Side-chain changes in a nanobody against staphylococcal immunodominant antigen B

The site on immunodominant antigen B from Staphylococcus consists largely of β-strands, where acidic and small polar side chains lie among scattered hydrophobic ones. A binder has to cover this mixed surface while compensating polar groups for the water they lose. All structures and effects on binding described here come from a structure prediction model, not from experiment.

Target sequence: MKKVIAATGVTLTLALSASVLPANNDAGNEAHAATQPYYNYTGYTANDSSFFVDPNFVRAVKYHNVTFNGYKIQGQHQAVPNSTKNIQVYDQLIAINKETNNAVSASFPINQGQISREAIENAYGTDYEFASEKNSKDTGMMTYEFDGSTVNIEIYHNMADSATIT

Starting nanobody: EVQLLESGGGEVQPGGSLRLSCAASGFTYGVGHMSWYRQAPGKQREWVSVIFFMGRAGYAESVKGRFTISRDNAKNTLYLQMSSLRAEDTAVYYCAKFYVPSGGKAKYYWGQGTLVTVKP

Folding the sequences together gives this model.
């Protein structure tokens, strides 16, 4: 069927199902591809946000190889003051370098009540910084710094509200 | 470069209403939670309200039911609708944004403030 091993198979699944189902990295095929983890997400994130804690997605984030709706997130080095614009694609805001048309980041809602802080810790680990405005312990921003990637998760009463992958 | 600019302050009678705005510019992306703080004369700056990307909001107990925070992500603009104003609401109101700068870590950025005076 497809010689493009992981990306195209998942795309067919999305075309047959509601856009809320994420593109699936074929975790079983990562060794078959002999390549780096990747994740190609299409559609809305707020209807079903389970992709955010999927091990395949987390690995792709850590490897800096995530695409949202055709925009590969290329990170902070693409951010150029006054040369960046925001575009809305589905329910996400994609920050774009205007000179290169490369994406800096994707910011997206998380389905309210779907993903707890504990679930994030289980998926991403406990090595994060937490910043809050009122010394709150359950409401604020979780920040993960991976090699080449930053994940910011806004937390409200220990539940994820939204996230940014940079 | 990065700028938060508040507007909409002024004088109002007790029980009156005002709407504050905060225009954000120079940020390389428009997301991250945003907040209002205020500082009354002779007092420390205190938190008033916060709003997250999806519109979930939090309020200080002293303003609950009287103030409404909102945001327009496409315009990168924050609002505070204040009603049933009281003398103790007199303060300079500051906009703040939690933001990850290029090559840096998340931190808060602040506007210059807008004065709200509730006349006795």
């Amino acid at each position: 069927m497809k010689k493009v091993i992981a990306a195209t198979g998942v795309t067919l699944t999305l075309a047959l199902s509601a856009s809320v189902l994420p593109a699936n990295n074929d975790a079983g095929n990562e060794a078959h591809a002999a390549t780096q983890p990747y994740y190609n997400y299409t559609g809305y994130t707020a209807n079903d946000s389970s992709f955010f804690v999927d091990p395949n997605f987390v690995r792709a984030v850590k490897y800096h190889n995530v695409t949202f709706n055709g925009y590969k997130i290329q990170g902070q080095h693409q951010a150029v003051p006054n040369s960046t614009k925001n575009i809305q694609v589905y329910d996400q805001l994609i920050a774009i370098n205007k000179e290169t048309n490369n994406a800096v980041s994707a910011s997206f809602p998380i389905n309210q009540g779907q993903i707890s802080r504990e679930a994030i810790e289980n998926a991403y680990g406990t090595d994060y910084e937490f910043a809050s405005e009122k010394n709150s312990k359950d409401t604020g921003m979780m920040t993960y710094e991976f090699d080449g990637s930053t994940v910011n998760i806004e937390i409200y009463h220990n539940m994820a509200d939204s996230a940014t992958i940079t | 470069e990065v700028q938060l600019l508040e507007s909409g302050g002024g004088e109002v009678q007790p029980g009156g209403s005002l709407r504050l705005s905060c225009a954000a510019s120079g940020f390389t992306y428009g997301v991250g939670h945003m907040s209002w703080y205020r500082q009354a004369p002779g007092k420390q700056r205190e938190w008033v309200s916060v709003i997250f990307f999806m519109g979930r909001a939090g309020y200080a107990e002293s303003v609950k039911g009287r103030f409404t925070i909102s945001r327009d992500n496409a315009k990168n603009t924050l609002y505070l609708q204040m009603s049933s104003l009281r003398a103790e609401d007199t303060a300079v109101y500051y906009c703040a944004k939690f933001y990850v700068p290029s090559g840096g870590k998340a931190k808060y950025y602040w506007g210059q403030g807008t004065l709200v005076t509730v006349k006795p």

Residues are numbered sequentially along each chain. Each round mutates the reference, the best nanobody so far.

Round 1 combines Phe52→Tyr in CDR2 with Val100→Met and Ala106→Leu in CDR3, and predicted affinity rises. The pose shifts. Val100 only grazes target Asn152, whereas Met100 lies against Glu129, Thr143, Glu145 and Thr150. Leu106 engages a previously idle position, contacting target Thr143 and Glu129 and bonding to the latter through its backbone. Tyr52 keeps target Glu154 but loses Tyr156 and Asp161. The longer CDR3 side chains plausibly cover more surface, although no mutation is tested alone. All three carry forward.

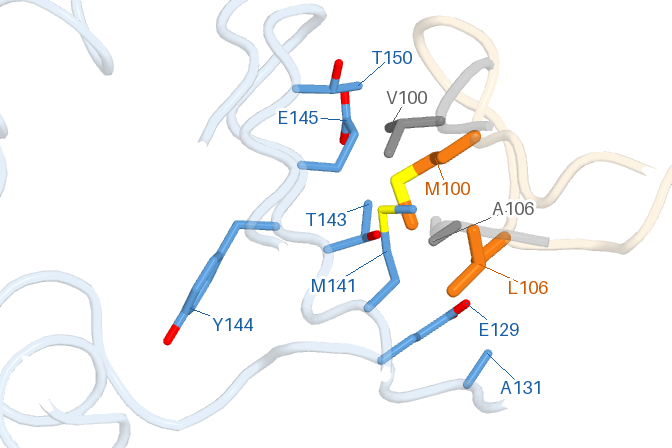
Val100→Met and Ala106→Leu near target Glu129 and Thr143, with the old binder overlaid on the new pose (old side chains gray, new orange, target residues blue). Dashes in these pictures mark polar contacts in a single prediction; the discussion ignores those that don't recur across predictions.

Round 2 makes Tyr52→Gln and Met100→Val, and the design ranks far lower, with no reliable pose. Shortening residue 100 may forfeit its packing around target Thr143, but that cannot be separated from removing the ring beside target Glu154.

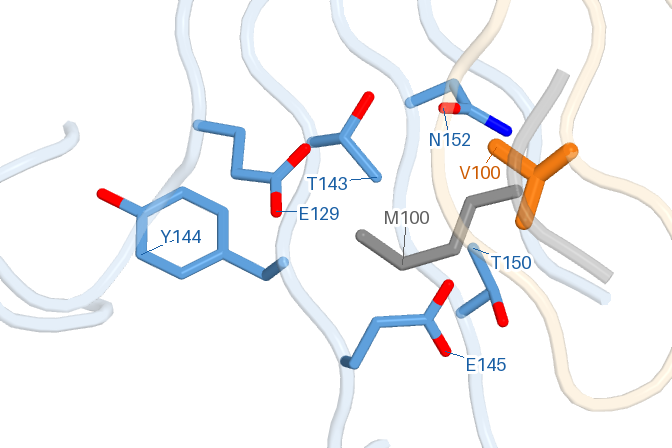
Met100→Val near target Glu129, Thr143 and Glu145.

With Tyr52→Phe and Leu106→Ala in round 3, predicted affinity falls sharply. Phe52 adds target Thr139 and Tyr156 to its Glu154 contact, but Ala106 gives up Glu129 and Thr143 and merely brushes Ala131. Losing the leucine looks the likelier cause.

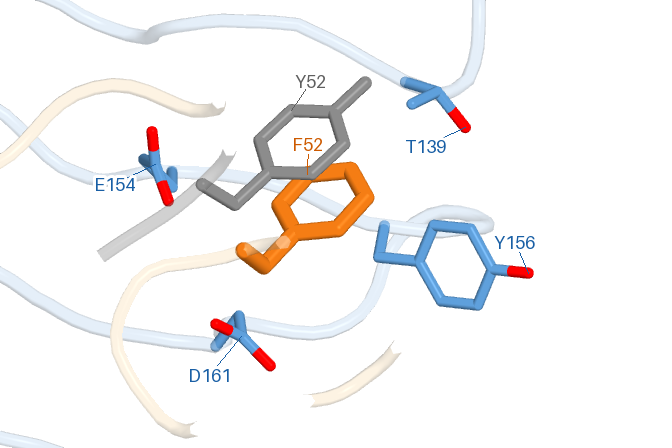
Tyr52→Phe near target Thr139, Glu154 and Tyr156.

Round 4 pairs His33→Asn in CDR1 with Phe98→Trp in CDR3 and ranks lower. His33 hydrogen-bonds to target Glu133 and contacts Met141 and Glu154, while Asn33 offers only a backbone bond to Glu154. Phe98 touches target Ala131, Ser132, Glu133 and Met141, of which the bulkier tryptophan retains just Ala131. Either loss could matter.

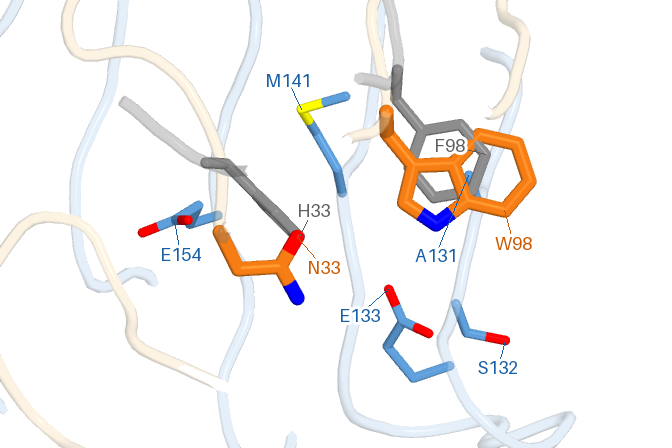
His33→Asn and Phe98→Trp near target Ala131, Glu133 and Met141.

Round 5 introduces Tyr52→Gln, Arg56→His in CDR2 and Gly103→Pro in CDR3, and predicted affinity falls. Gln52 gains a hydrogen bond to the backbone of target Ile155, and His56 replaces the salt bridge to target Asp161 with a hydrogen bond. Pro103 rests on target Glu145 but lacks glycine's backbone bond to it. The individual effects are unresolved.

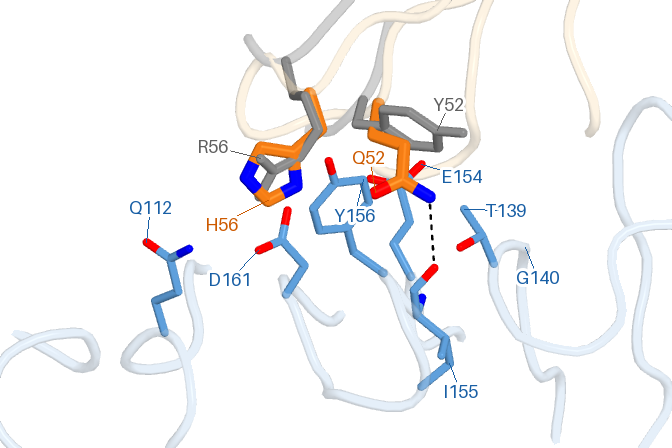
Tyr52→Gln and Arg56→His near target Ile155, Tyr156 and Asp161.

Tyr29→Asn in CDR1 and Tyr52→Glu leave round 6 ranking far lower, without a dependable pose. The reference rests Tyr29 on target Asn152 and Thr164. Removing that ring may cost packing, and a carboxylate at 52 may repel target Glu154.

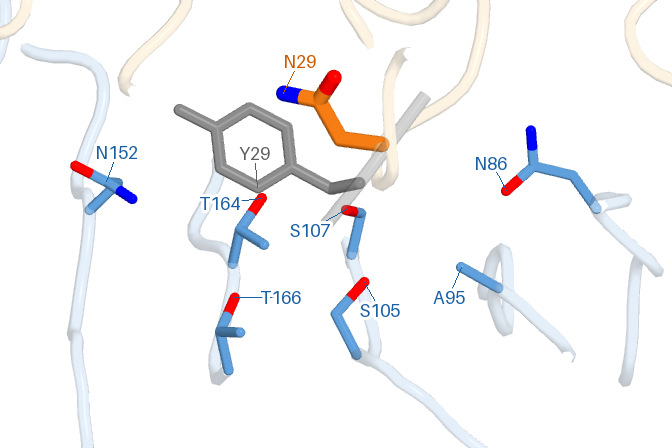
Tyr29→Asn near target Asn152 and Thr164.

Round 7 tests Gly103→Pro alone, and predicted affinity falls steeply. The backbone bond to target Glu145 disappears, the pose moves, and neighbouring binder Ser102 loses its bond to target Gly148. Proline has no amide hydrogen and restricts backbone angles, so it probably distorts this loop.

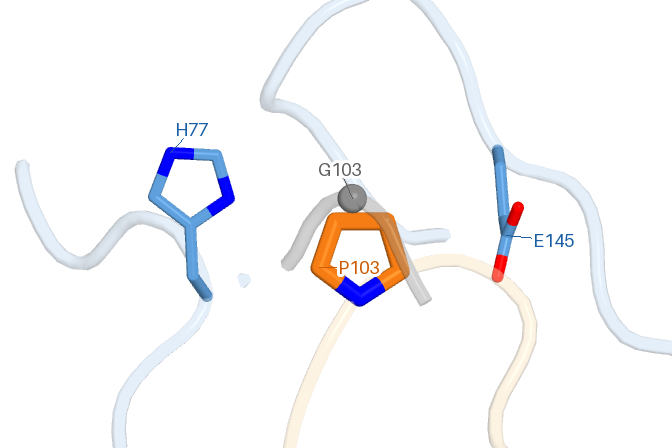
Gly103→Pro near target His77 and Glu145.

In round 8, Phe98→Lys ranks far lower and yields no trustworthy pose. A flexible, charged chain replaces the ring lying on target Ala131 and Met141. Although target Glu133 is close enough to suggest a salt bridge, this spot appears to prefer nonpolar packing.

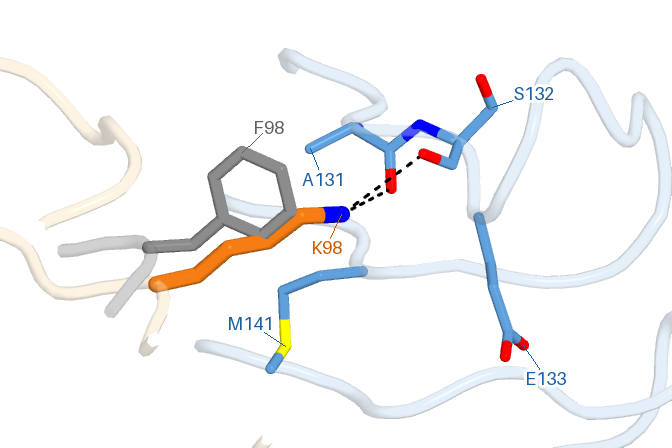
Phe98→Lys near target Ala131, Glu133 and Met141.

Round 9 joins Ser35→Ala in CDR1 to Leu106→Ala, with a large fall in predicted affinity and no settled pose. Alanine lacks the serine hydroxyl for bonding to target Glu133, and it lacks leucine's reach toward target Glu129 and Thr143. Both losses may contribute.

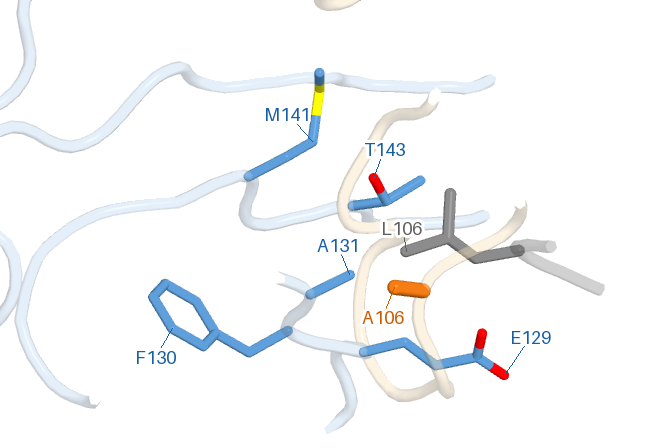
Leu106→Ala near target Glu129 and Thr143, with the variant overlaid on the earlier pose.

Round 10, with Thr28→Val in CDR1 and Arg56→Gly, ranks much lower and cannot be placed reliably. Thr28 lies against target Val80, Val104 and Thr166, and valine preserves its shape without the hydroxyl. Glycine is the more drastic change, deleting the side chain that contacts target Tyr156 and Asp161, though neither mutation is isolated.

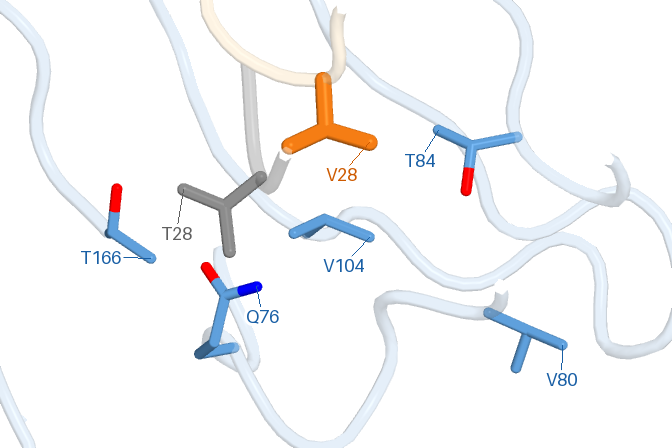
Thr28→Val near target Val80, Val104 and Thr166.

Round 11 makes Phe53→Ile in CDR2 with Ser102→Arg and Gly103→Gln in CDR3, and predicted affinity falls far. Ile53 keeps target Ser107 and Ser162 but loses Phe108, Pro109 and a backbone bond to Glu154. Residue 102 moves from target Gly148 to Gln76 and Val80, while Gln103 has no stable partner. The new arginine contacts apparently do not offset the losses.

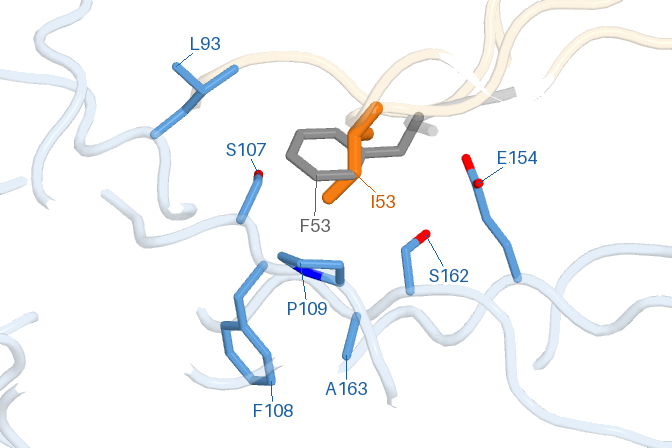
Phe53→Ile near target Ser107, Phe108 and Pro109.

Arg56→His alone, in round 12, ranks higher and becomes the reference. Histidine stays against target Tyr156 and exchanges the Asp161 salt bridge for a hydrogen bond. Binder Val31 gains target Ser162 and Ala163, and binder His33 trades some packing for a backbone bond to target Glu154. A compact polar ring may let the neighbouring loops seat better, and the salt bridge seems dispensable.

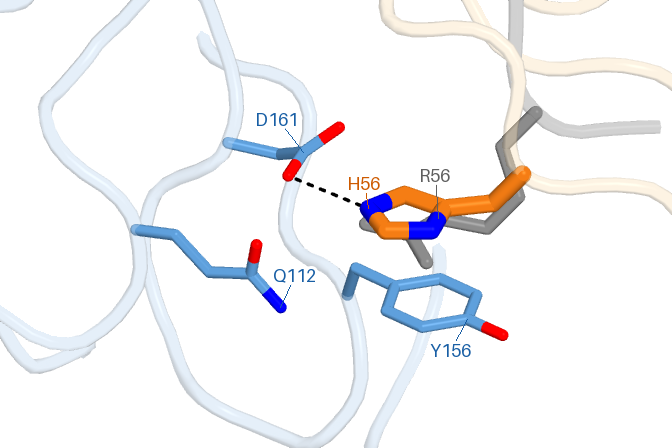
Arg56→His near target Tyr156 and Asp161.

Round 13 applies Val31→Gln in CDR1 and Gly103→Pro, and predicted affinity falls sharply. In a shifted pose, residue 31 leaves target Asn152, Ser162, Ala163 and Thr164 for Leu93 and a hydrogen bond to Ser107. Neither glycine nor proline at 103 holds a steady contact here, so any proline penalty presumably acts through loop shape.

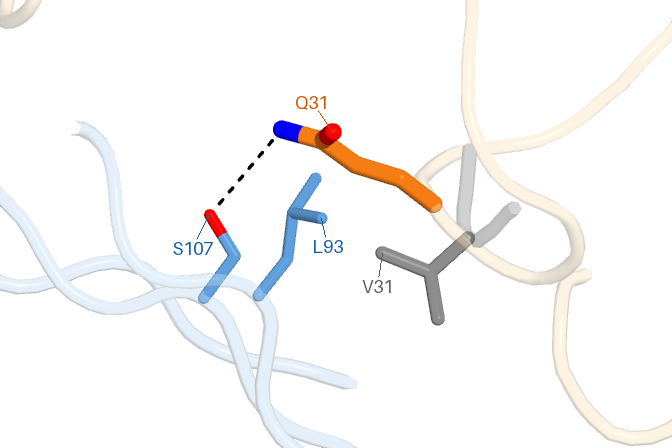
Val31→Gln near target Leu93 and Ser107, with the old binder overlaid on the new pose.

Round 14 combines Val31→Thr, Met54→Thr in CDR2 and Ser102→Arg, and ranks far lower. In the reference, Val31 sits by target Ala163, Met54 covers target Pro109 and Asp161, and Ser102 bonds to target Gln76. The mutations could disturb any of these, but with no credible pose the cause remains open.

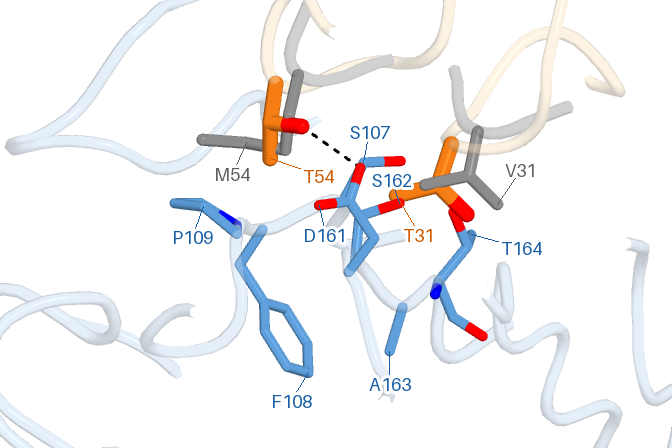
Val31→Thr and Met54→Thr near target Pro109, Asp161 and Ala163.

With Val31→Gln and Tyr52→Gln in round 15, predicted affinity rises, and both are kept. Gln31 stays on target Asn152 and Thr164, and adjacent binder Gly30 gains a backbone bond to Thr164. Gln52 gives up target Thr139 and Tyr156, keeps Glu154 and bonds to the Ile155 backbone, a natural partner for an amide. The gain belongs to the pair. Each appeared earlier in lower-ranking designs, where companions such as Pro103 may have masked a benefit.

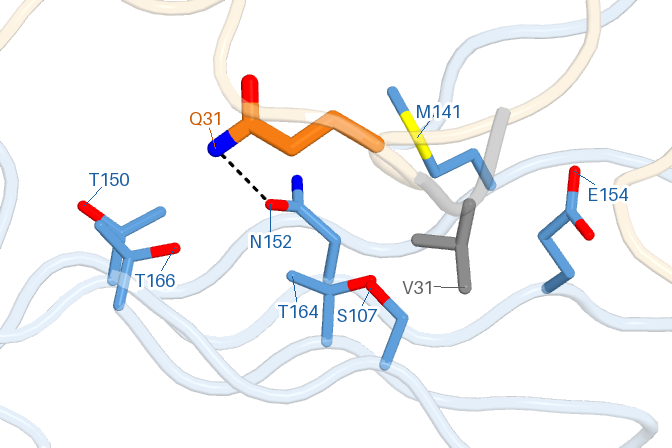
Val31→Gln near target Asn152 and Thr164.

Round 16 introduces Gly30→Asn, Val50→Tyr and Tyr99→Asn, one in each CDR, and the design ranks much lower. Asn30 trades the backbone bond to target Thr164 for contacts with Asn86 and Leu93. Tyr50 only skims target Glu133, where the smaller valine fits closely, and Asn99 loses tyrosine's hydrogen bond to target Gln76. Any of these could explain the drop.

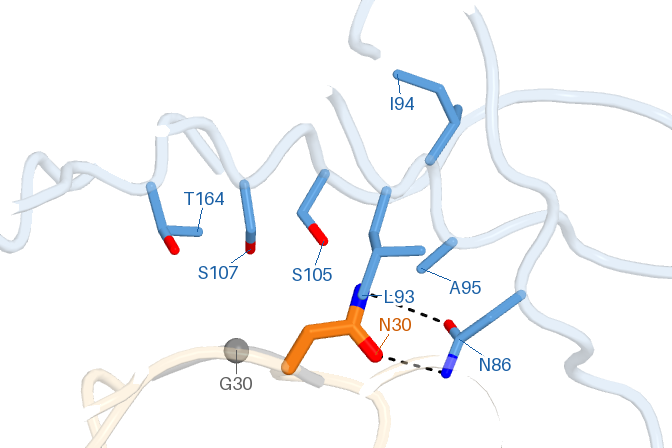
Gly30→Asn near target Asn86, Leu93 and Thr164.

Round 17 tests Leu106→Pro, and predicted affinity falls steeply. Both residues touch target Glu129, so the local contacts do not explain the result. Binder Gly30 and Ala74 lose backbone bonds to target Thr164 and Asn86, suggesting that a stiffened CDR3 alters how the whole nanobody sits.

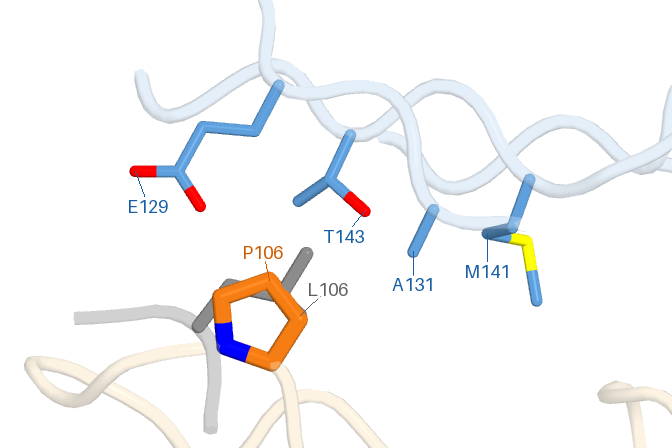
Leu106→Pro near target Glu129 and Thr143.

The best design is that of round 15. It carries Val31→Gln, Phe52→Gln, Arg56→His, Val100→Met and Ala106→Leu, ranks far higher than the start, and has a confidently predicted interface.

Final sequence: EVQLLESGGGEVQPGGSLRLSCAASGFTYGQGHMSWYRQAPGKQREWVSVIQFMGHAGYAESVKGRFTISRDNAKNTLYLQMSSLRAEDTAVYYCAKFYMPSGGKLKYYWGQGTLVTVKP

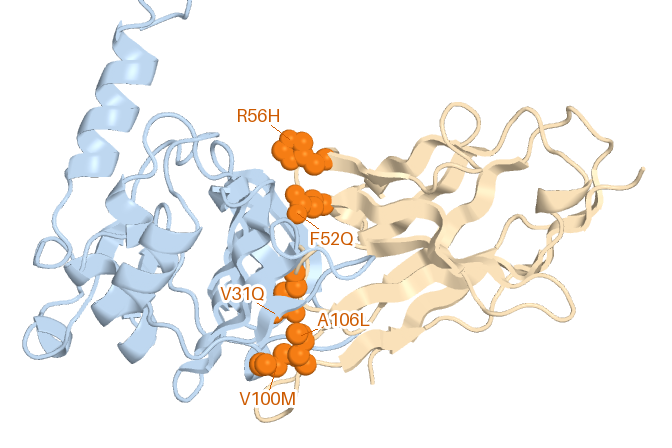
The final complex, with the target pale blue, the binder pale orange and side chains that differ from the start as orange spheres.

For this target, the predictions favor nonpolar packing interspersed with neutral hydrogen-bonding groups. The packing comes from binder Phe53 on target Leu93 and Ser107, Met54 on Pro109, Phe98 on Ala131, Met100 on Thr143 and Glu145, and Leu106 on Glu129. Among polar groups, they favor histidine at 56 facing target Asp161 and, as a pair, glutamines at 31 and 52 facing target Thr164 and the Ile155 backbone. Binder Ser35, Tyr37 and Tyr108 supply hydrogen bonds to target Glu133, while the binder backbone bonds to Thr164 at position 30 and to Glu154 at 33 and 53.

Single mutations argue most clearly against proline at 103 or 106 and lysine at 98. Shorter side chains at 100 or 106 and an acid at 52 are also disfavored, though only in combination with other changes. Despite the site's many carboxylates, the predictions favor close fit and hydrogen bonding over added positive charge at the positions tried.